# A minibinder against a RelE/ParE family toxin

The site on this toxin posed a mixed chemical problem. Nonpolar side chains lay among arginines, lysines and glutamates, next to a strand with exposed backbone groups, so a binder had to cover greasy surface without stranding charges or hydrogen-bonding partners.

The target, a type II toxin-antitoxin system RelE/ParE family toxin from Pseudomonadota: MTDANPYKLRIPDELASFIRKLHPRIKKHVRYAFETILEDPYSGKALKDELEGLRTFRIKRYRVIYRINKKCSELEIVALGPRKNIYEDTFRIISK

The starting binder, 91 residues long: ESVKEIVIKAERKFQLNSLFNVDYEGIKDEEIKEKLNKKLDRIAERMIKILKDWVKKNPNATAKEVRKFVKKLMKEQEKMLKEALEEAKAQ

The predicted pose of the binder on its target:
């Protein structure tokens, strides 16, 4: 049986800084998304092709892109941003 | 709800509080932001360590007693986050 999910949040410093600057209303939604993903890591949709191995979770017009690291028991937040640009931005991040 | 489950959920809350309950309004210096970020991470880690050490020292604590201690630590974290932010703004 998979008990309480032991996953911990891992977030790059640059993304943490971005989150701390968000409007309070958006910040509330992002926190909800992180809580949801920590409780159920597979609640986001699996991405395909060049983004395979990543998952996306929808927050209104925003997306949270994350990776499940089972070995380290971590949820790595890869990108966060508006749906318009997020998949292209994510590709740039992981291609570096 | 078991003590183990309460501790895991508390760890997540400590991390999320240190991430979401502080903002950078009024702070523009990147070096100050970096120092603040490290302090916020250390505050979350300290709360987690205190909770785990307490549970280890109190192996017979009930779920109710653990929840009460977690609430106490959440209030302490709130104070520490506010103090860290005020210190950063003063620089």
């Amino acid at each position: 049986m998979t008990d309480a999910n032991p996953y911990k949040l891992r977030i790059p410093d640059e993304l943490a800084s971005f989150i701390r600057k968000l409007h309070p209303r958006i910040k509330k939604h992002v926190r909800y998304a992180f809580e949801t993903i920590l409780e159920d890591p597979y609640s986001g949709k699996a991405l395909k092709d060049e983004l395979e191995g990543l998952r996306t979770f929808r927050i209104k017009r925003y997306r949270v892109i994350y990776r499940i690291n089972k070995k380290c028991s971590e949820l790595e937040i890869v990108a966060l941003g508006p749906r318009k640009n997020i998949y292209e931005d994510t590709f740039r991040i992981i291609s570096k | 709800e078991s003590v183990k489950e309460i501790v895991i959920k508390a760890e997540r809350k400590f991390q999320l509080n240190s991430l979401f309950n502080v903002d950078y309004e009024g702070i523009k210096d990147e070096e100050i932001k970096e120092k603040l970020n490290k302090k916020l991470d250390r505050i979350a880690e300290r709360m987690i360590k205190i909770l785990k050490d307490w549970v280890k020292k109190n192996p017979n604590a009930t779920a109710k007693e653990v929840r009460k201690f977690v609430k106490k630590l959440m209030k302490e974290q709130e104070k520490m986050l506010k103090e860290a932010l005020e210190e950063a703004k003063a620089q």

All structures and outcomes here came from computational prediction, and none was measured at the bench. Each mutant carried substitutions in the binder and was compared with the reference, the best design up to that point.

## The first helix and the loop beyond it

F20Y added a hydroxyl to Phe20, which lay in the binder's first helix against target Ile19, Lys27, Val30, Arg31 and Phe34. Predicted affinity was much lower. The tyrosine touched target Lys27, Lys28 and Arg31 but had left the nonpolar residues, suggesting that their pocket accommodated a polar group poorly.

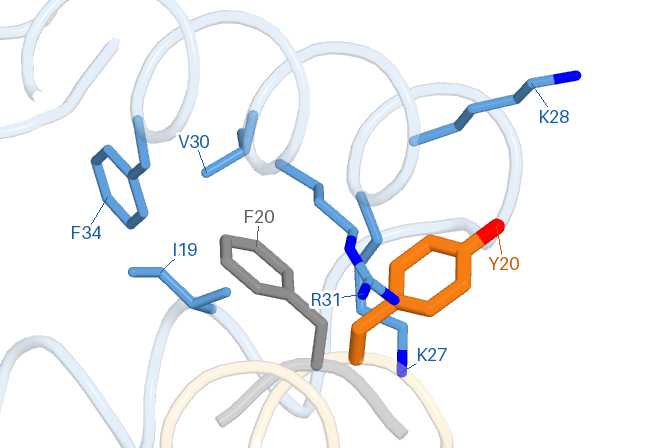
F20Y near target Ile19, Lys27, Val30, Arg31 and Phe34, with the old side chain gray, the new one orange and target residues blue. Dashes in these pictures mark polar contacts in a single prediction; the text goes by what most predictions agree on, which may be fewer bonds.

K9R replaced a first-helix lysine that had no lasting contact with the target. The modelled interaction got stronger, and this mutant became the reference. Binder Arg9 formed a salt bridge with target Glu39, while binder Arg12 gained a hydrogen bond to target Asn5. Arginine's longer reach and broad charged group probably made the acid easier to engage.

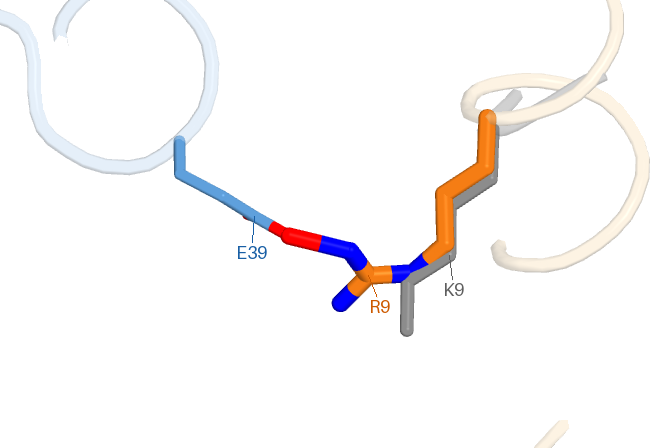
K9R beside target Glu39.

S18D, N21Q and E30D came together. Binder Ser18 had a backbone hydrogen bond with target Arg20, loop residue Asn21 bonded to target Arg31, and Glu30 in the second helix grazed target Lys21. Predicted affinity was essentially unchanged, and the reference stayed. On the binder, Asp18 kept the backbone bond, Gln21 only brushed the target's Arg31, and Asp30 made no stable contact. The asparagine's bond seemed dispensable in this combination.

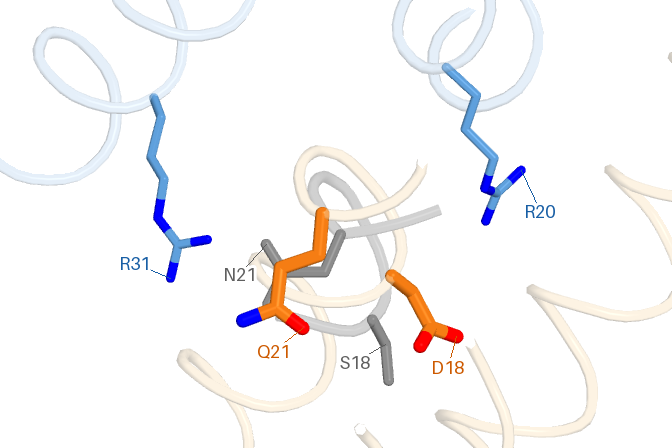
S18D and N21Q with target Arg20 and Arg31.

E5D, R12K and F20Y all fell in the first helix. Binder Glu5 rested on target Ala4, and Phe20 filled its pocket. Binder Arg12 bonded to the target backbone at Asn5, Tyr7 and Leu38 and paired with target Glu39. The combination was predicted to diminish binding sharply, and no reliable bound arrangement emerged. F20Y alone had been costly, so the added harm from lysine, which offers fewer hydrogen-bond donors than arginine, could not be judged.

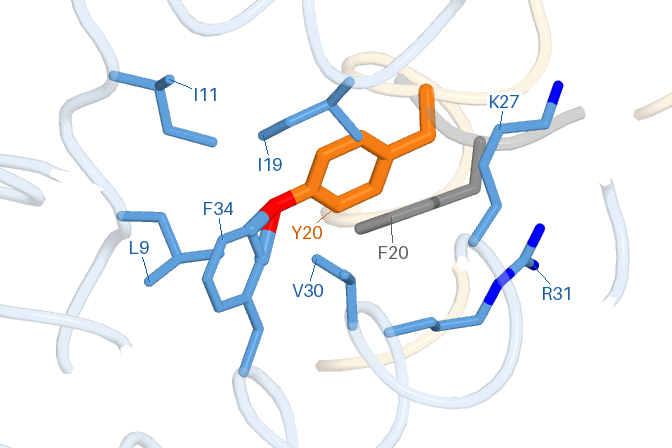
F20Y among target Leu9, Ile11, Ile19, Val30 and Phe34.

V22Y enlarged a loop valine whose contact was a backbone hydrogen bond with target Lys27. The modelled interaction stayed about as strong, and the substitution was not kept. Tyrosine preserved that bond and both touched and hydrogen-bonded to target Arg20. Losses elsewhere, including the salt bridge from binder Glu11 to target Lys8, may have offset the gain.

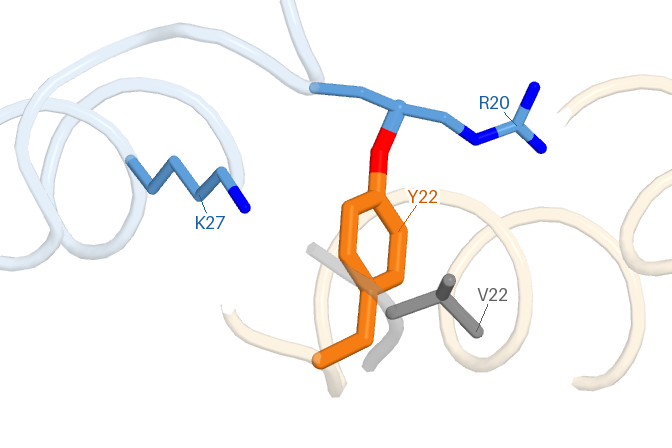
V22Y beside target Arg20 and Lys27.

## The middle of the first helix and the target's Arg20

E11N, K13H and L19E altered binder Glu11, paired with target Lys8; Lys13, which skimmed target Arg31; and Leu19, nestled against target Ala16, Ile19 and Phe34. Predicted affinity fell steeply, and the binder could not be placed with confidence. A carboxylate on that nonpolar patch was a plausible cause, since it would shed water with little compensation, but it was not tested alone.

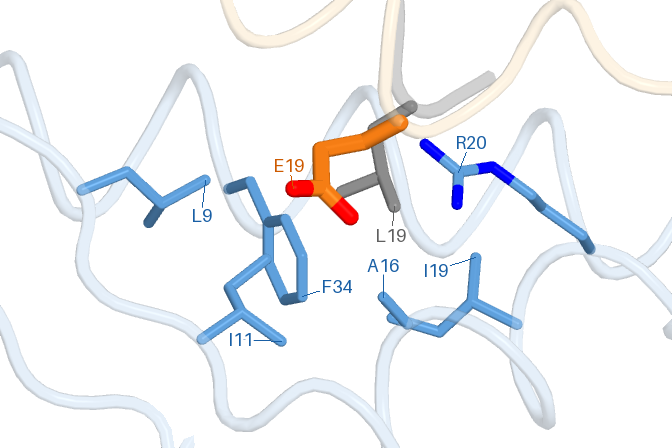
L19E, laid onto the earlier design's pose, near target Ala16, Ile19, Arg20 and Phe34.

R9Q and L19E changed the binder arginine paired with target Glu39 and the same leucine on the nonpolar patch. The modelled interaction got far weaker, with no dependable pose. The starting design had bound in the model without that salt bridge, so suspicion fell mainly on the charge at position 19.

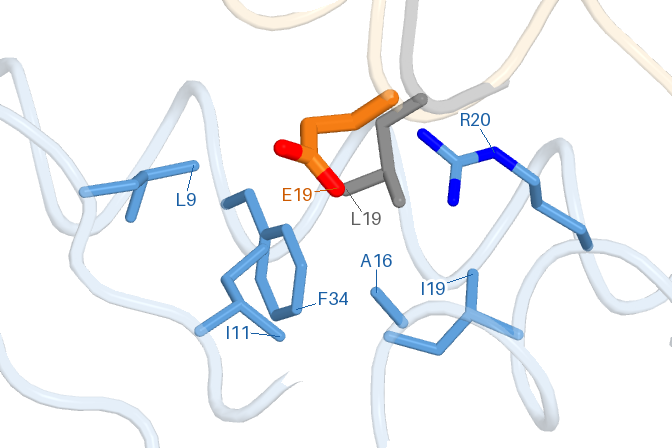
L19E among target Leu9, Ile11, Ala16, Ile19 and Phe34.

S18E, Y24M and D41T involved both helices and the loop between them. Binder Ser18 had its backbone bond to target Arg20, Tyr24 leaned on target Arg20 and Lys21, and Asp41 sat near the like-charged target Asp13. The set was predicted to boost binding and became the reference. All the new side chains met the target's Arg20: Glu18 through a salt bridge, Met24 through close contact and Thr41 through a hydrogen bond. Surrounding that arginine and removing a repulsion probably helped, though no single substitution could be credited.

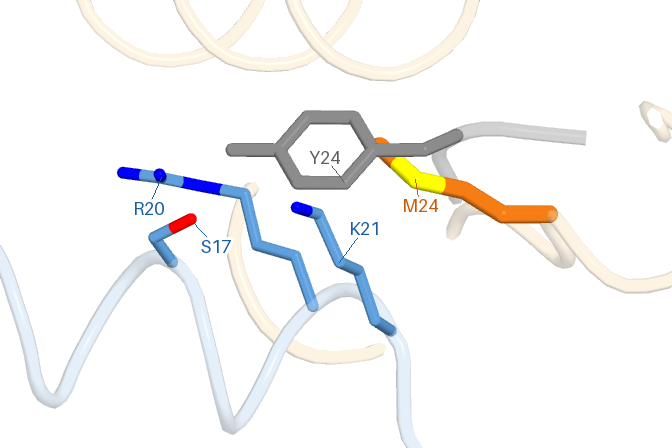
Y24M near target Ser17, Arg20 and Lys21.

R9P, E18R and L19D replaced binder Arg9, which touched target Pro6 and paired with Glu39; Glu18, paired with target Arg20; and Leu19, against target Ala16, Ile19 and Arg20. Predicted affinity was far lower, and no credible complex formed. Each change offered an explanation: proline disrupts helices, arginine would repel the target's Arg20, and aspartate suits nonpolar surface poorly.

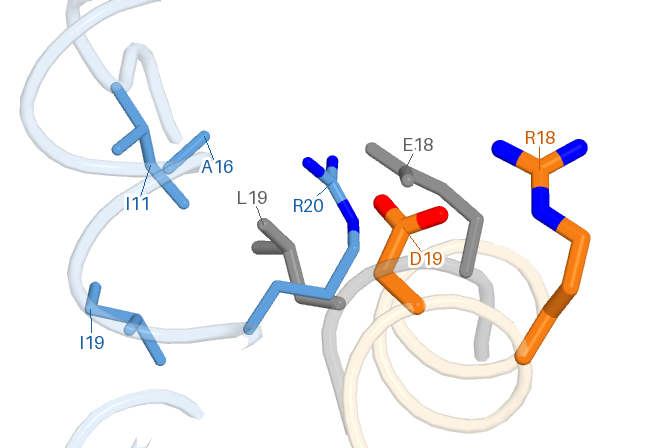
L19D and E18R near target Ile11, Ala16, Ile19 and Arg20.

## Polar contacts along the target's backbone and helices

R12A and N37S shortened binder Arg12, which held the target backbone at Tyr7 and Leu38 and paired with Glu39, and second-helix Asn37, bonded to target Ser17 and Arg20. The pair was predicted to diminish binding greatly, leaving the pose uncertain. Alanine could reproduce none of the arginine's side-chain bonds, which made it the likelier culprit.

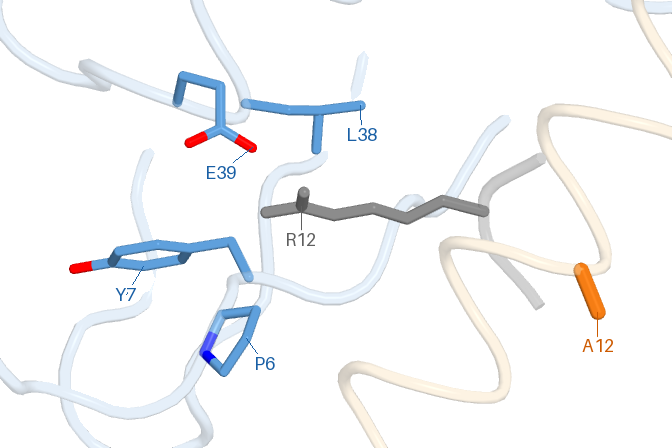
R12A, laid onto the earlier design's pose, with target Pro6, Tyr7, Leu38 and Glu39.

R12Q and F20N put amides in place of that same binder arginine and the phenylalanine in the pocket by target Val30. The modelled interaction became much weaker. Binder Gln12 touched target Lys8 and Leu38 and bonded to the Leu9 backbone, while binder Gln15 lost its own hold there. Binder Asn20 bonded to the target's Lys27 backbone and touched Arg31 but left the nonpolar residues. The new bonds apparently could not repay the lost burial and arginine network.

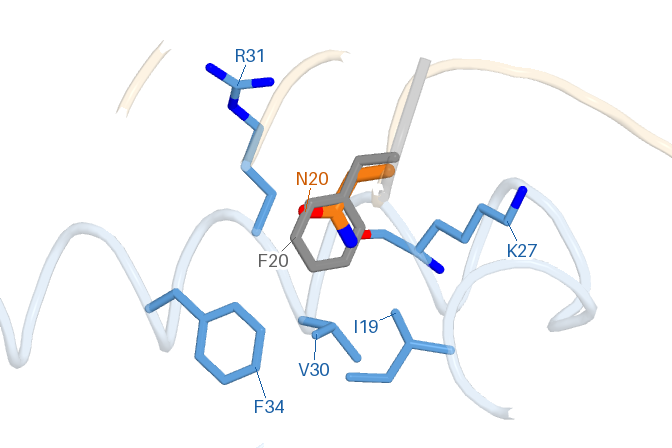
F20N with target Ile19, Lys27, Val30, Arg31 and Phe34.

Q15N, N21M and V22F changed binder Gln15, which lay on target Leu9 and bonded to its backbone; Asn21, bonded to target Arg31; and Val22, with its backbone bond to target Lys27. Predicted affinity dropped a long way. Binder Asn15 and Met21 found no stable partners, while Phe22 kept the backbone bond and touched target Arg20. Earlier changes at binder positions 21 and 22 had been tolerated, hinting that asparagine was too short to reach the strand.

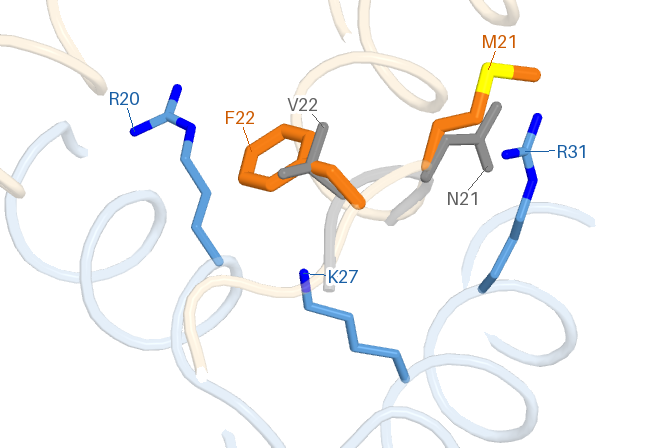
V22F and N21M near target Arg20, Lys27 and Arg31.

## The target's N-terminus and the central patch

E5S and N37S trimmed binder Glu5, then resting on target Pro6, and Asn37, bonded to target Ser17 and Arg20. Predicted affinity was higher, and both substitutions entered the reference. Binder Ser5 touched target Asp3 and bonded to the Ala4 backbone, and binder Ser2 gained bonds to target Asp3. Binder Ser37 simply lay against target Arg20. A small, uncharged side chain may have let the target's N-terminal tail settle closer. The result also pointed to R12A as the main problem in the earlier pairing with N37S.

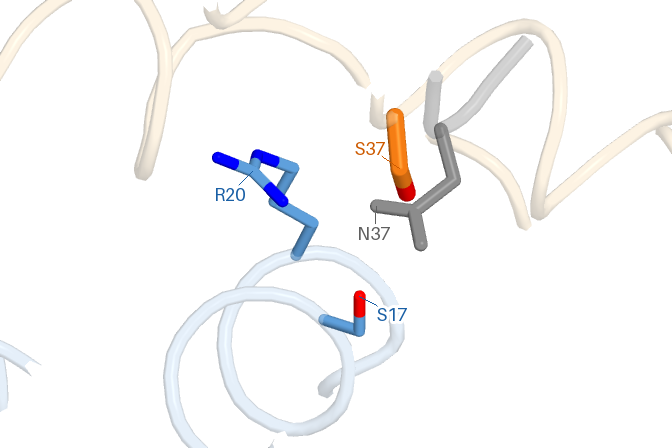
N37S beside target Ser17 and Arg20.

F20Y and E25S changed the binder's pocket phenylalanine and a loop glutamate that only grazed target His23 and Pro24. The modelled interaction weakened markedly. Binder Tyr20 retained just target Arg31, and Ser25 had no persistent contact. Given the earlier single substitution, the tyrosine probably accounted for most of the loss.

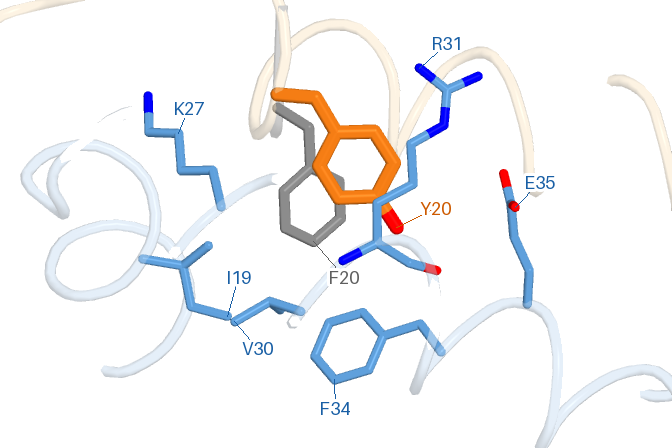
F20Y near target Ile19, Lys27, Val30, Arg31, Phe34 and Glu35.

N17Y and E34M replaced binder Asn17, hydrogen-bonded to target Arg31, and second-helix Glu34, in slight contact with target Ser17. They were predicted to diminish binding and were not kept. Binder Tyr17 made no lasting contact, Met34 settled on target Ser17, and binder Glu18 lost its salt bridge to target Arg20. Weaker polar pairing with the target's arginines may have outweighed the added surface contact.

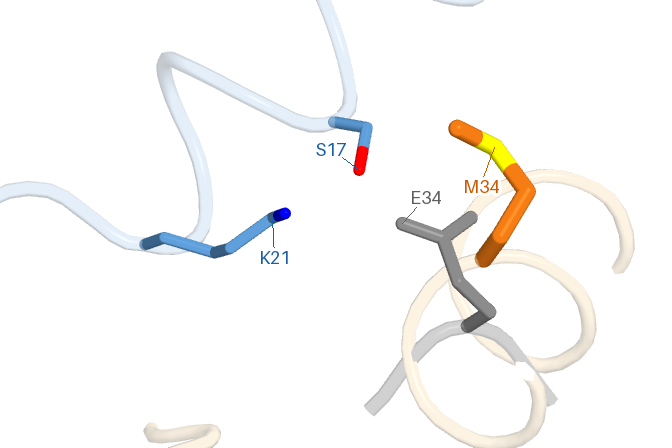
E34M beside target Ser17 and Lys21.

F20Y was then made alone in the current reference, where binder Phe20 still touched target Ile19, Lys27, Val30, Arg31 and Phe34. Predicted affinity was far lower. This time tyrosine kept all those neighbours, although binder Gln15 lost its bond to the target's Leu9 backbone. The pocket contacts thus did not explain the loss. A hydroxyl that was costly whether buried or pushed out would fit every F20Y mutant.

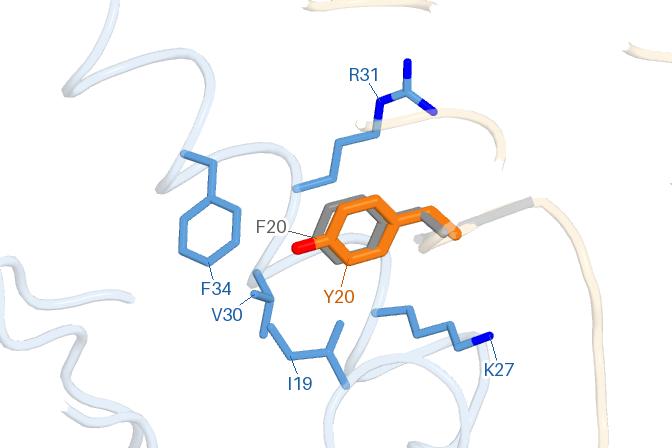
F20Y among target Ile19, Lys27, Val30, Arg31 and Phe34.

L16G, L19A and E30Q cut back binder Leu16, on target Phe34 and Glu35, and Leu19, on target Ala16 and Arg20, and neutralized Glu30, by then paired with target Lys21. The modelled interaction got far weaker, and no trustworthy placement was found. Removing both leucines probably stripped away much of the nonpolar contact, and glycine may also have loosened the helix.

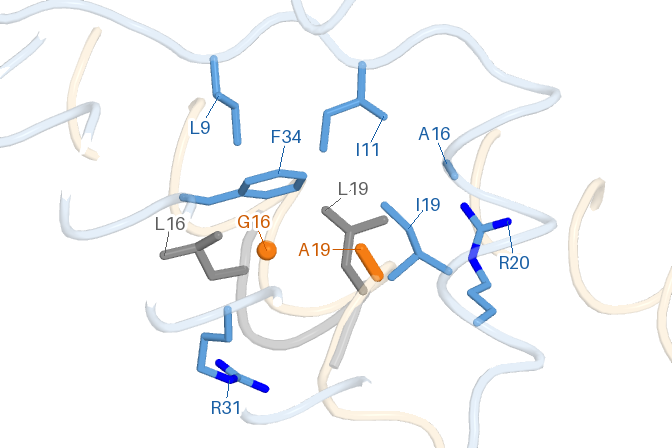
L19A and L16G near target Ala16, Ile19, Arg20, Arg31 and Phe34.

S5E, N17D and N21T altered binder Ser5, which engaged target Asp3 and Ala4, and binder Asn17 and Asn21, both bonded to target Arg31. Predicted affinity hardly moved, so the reference stood. Binder Asp17 formed a salt bridge with the target's Arg31, which Thr21 merely brushed. Binder Glu5 returned to target Pro6, and binder Ser2 lost its bonds to target Asp3. The gain and losses may have cancelled.

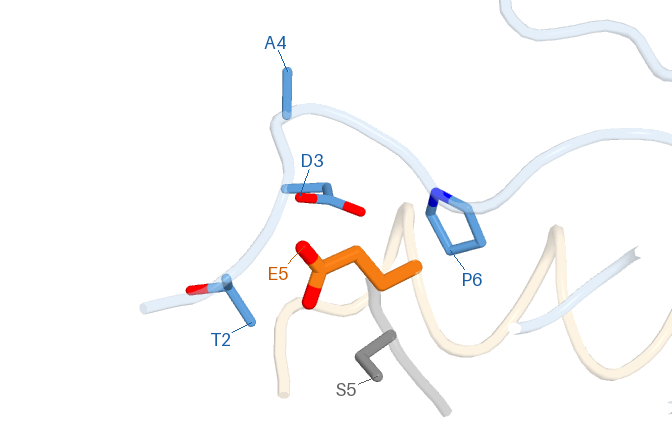
S5E near target Thr2, Asp3, Ala4 and Pro6.

L19F put an aromatic ring in place of the binder leucine lying on target Ala16 and Arg20. The modelled interaction got weaker, and leucine stayed. Phenylalanine kept those neighbours and added target Ile11 and Ile19, but binder Ser2 and Ser5 lost target Asp3. The bulkier ring may have shifted the helix, so that more local contact did not mean a better overall fit.

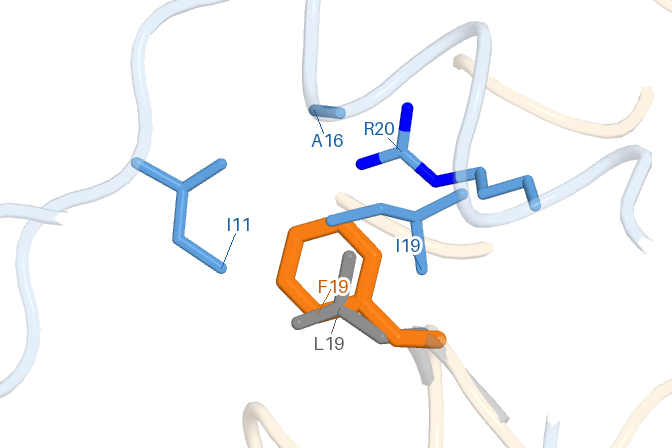
L19F with target Ile11, Ala16, Ile19 and Arg20.

## The whole interface

The best design carried E5S, K9R, S18E, Y24M, N37S and D41T. Its predicted affinity was much higher than the starting binder's, and its interface was modelled with confidence.

Its sequence: ESVKSIVIRAERKFQLNELFNVDMEGIKDEEIKEKLSKKLTRIAERMIKILKDWVKKNPNATAKEVRKFVKKLMKEQEKMLKEALEEAKAQ

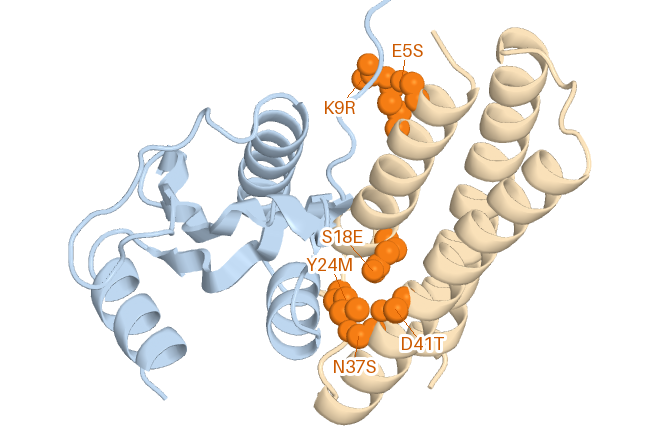
The final complex, with the target pale blue, the binder pale orange and side chains that differ from the start as orange spheres.

The predictions favored a nonpolar core on the binder's first helix: phenylalanine at position 20 for the pocket of target Ile19, Val30 and Phe34, and leucines at 16 and 19. Evidence was clearest for binder Phe20, where even an added hydroxyl was heavily penalized. At binder position 19, leucine did better than phenylalanine, and every mutant with an acid or alanine there fared badly.

Around that core, they favored long polar side chains on the binder: Arg9 for target Glu39, Arg12 for the target backbone around Asn5 and Tyr7, and Gln15 for the backbone of target Leu9. Binder Glu18, Met24 and Thr41 were favored as a group around target Arg20, as was the pair of serines at positions 5 and 37. Binder positions 21 and 22 seemed more forgiving. Although much of the evidence came from combined substitutions, the predictions argued against polar groups in the core, like charges facing target Asp13 or Arg20, and shortening binder Arg12 or Gln15.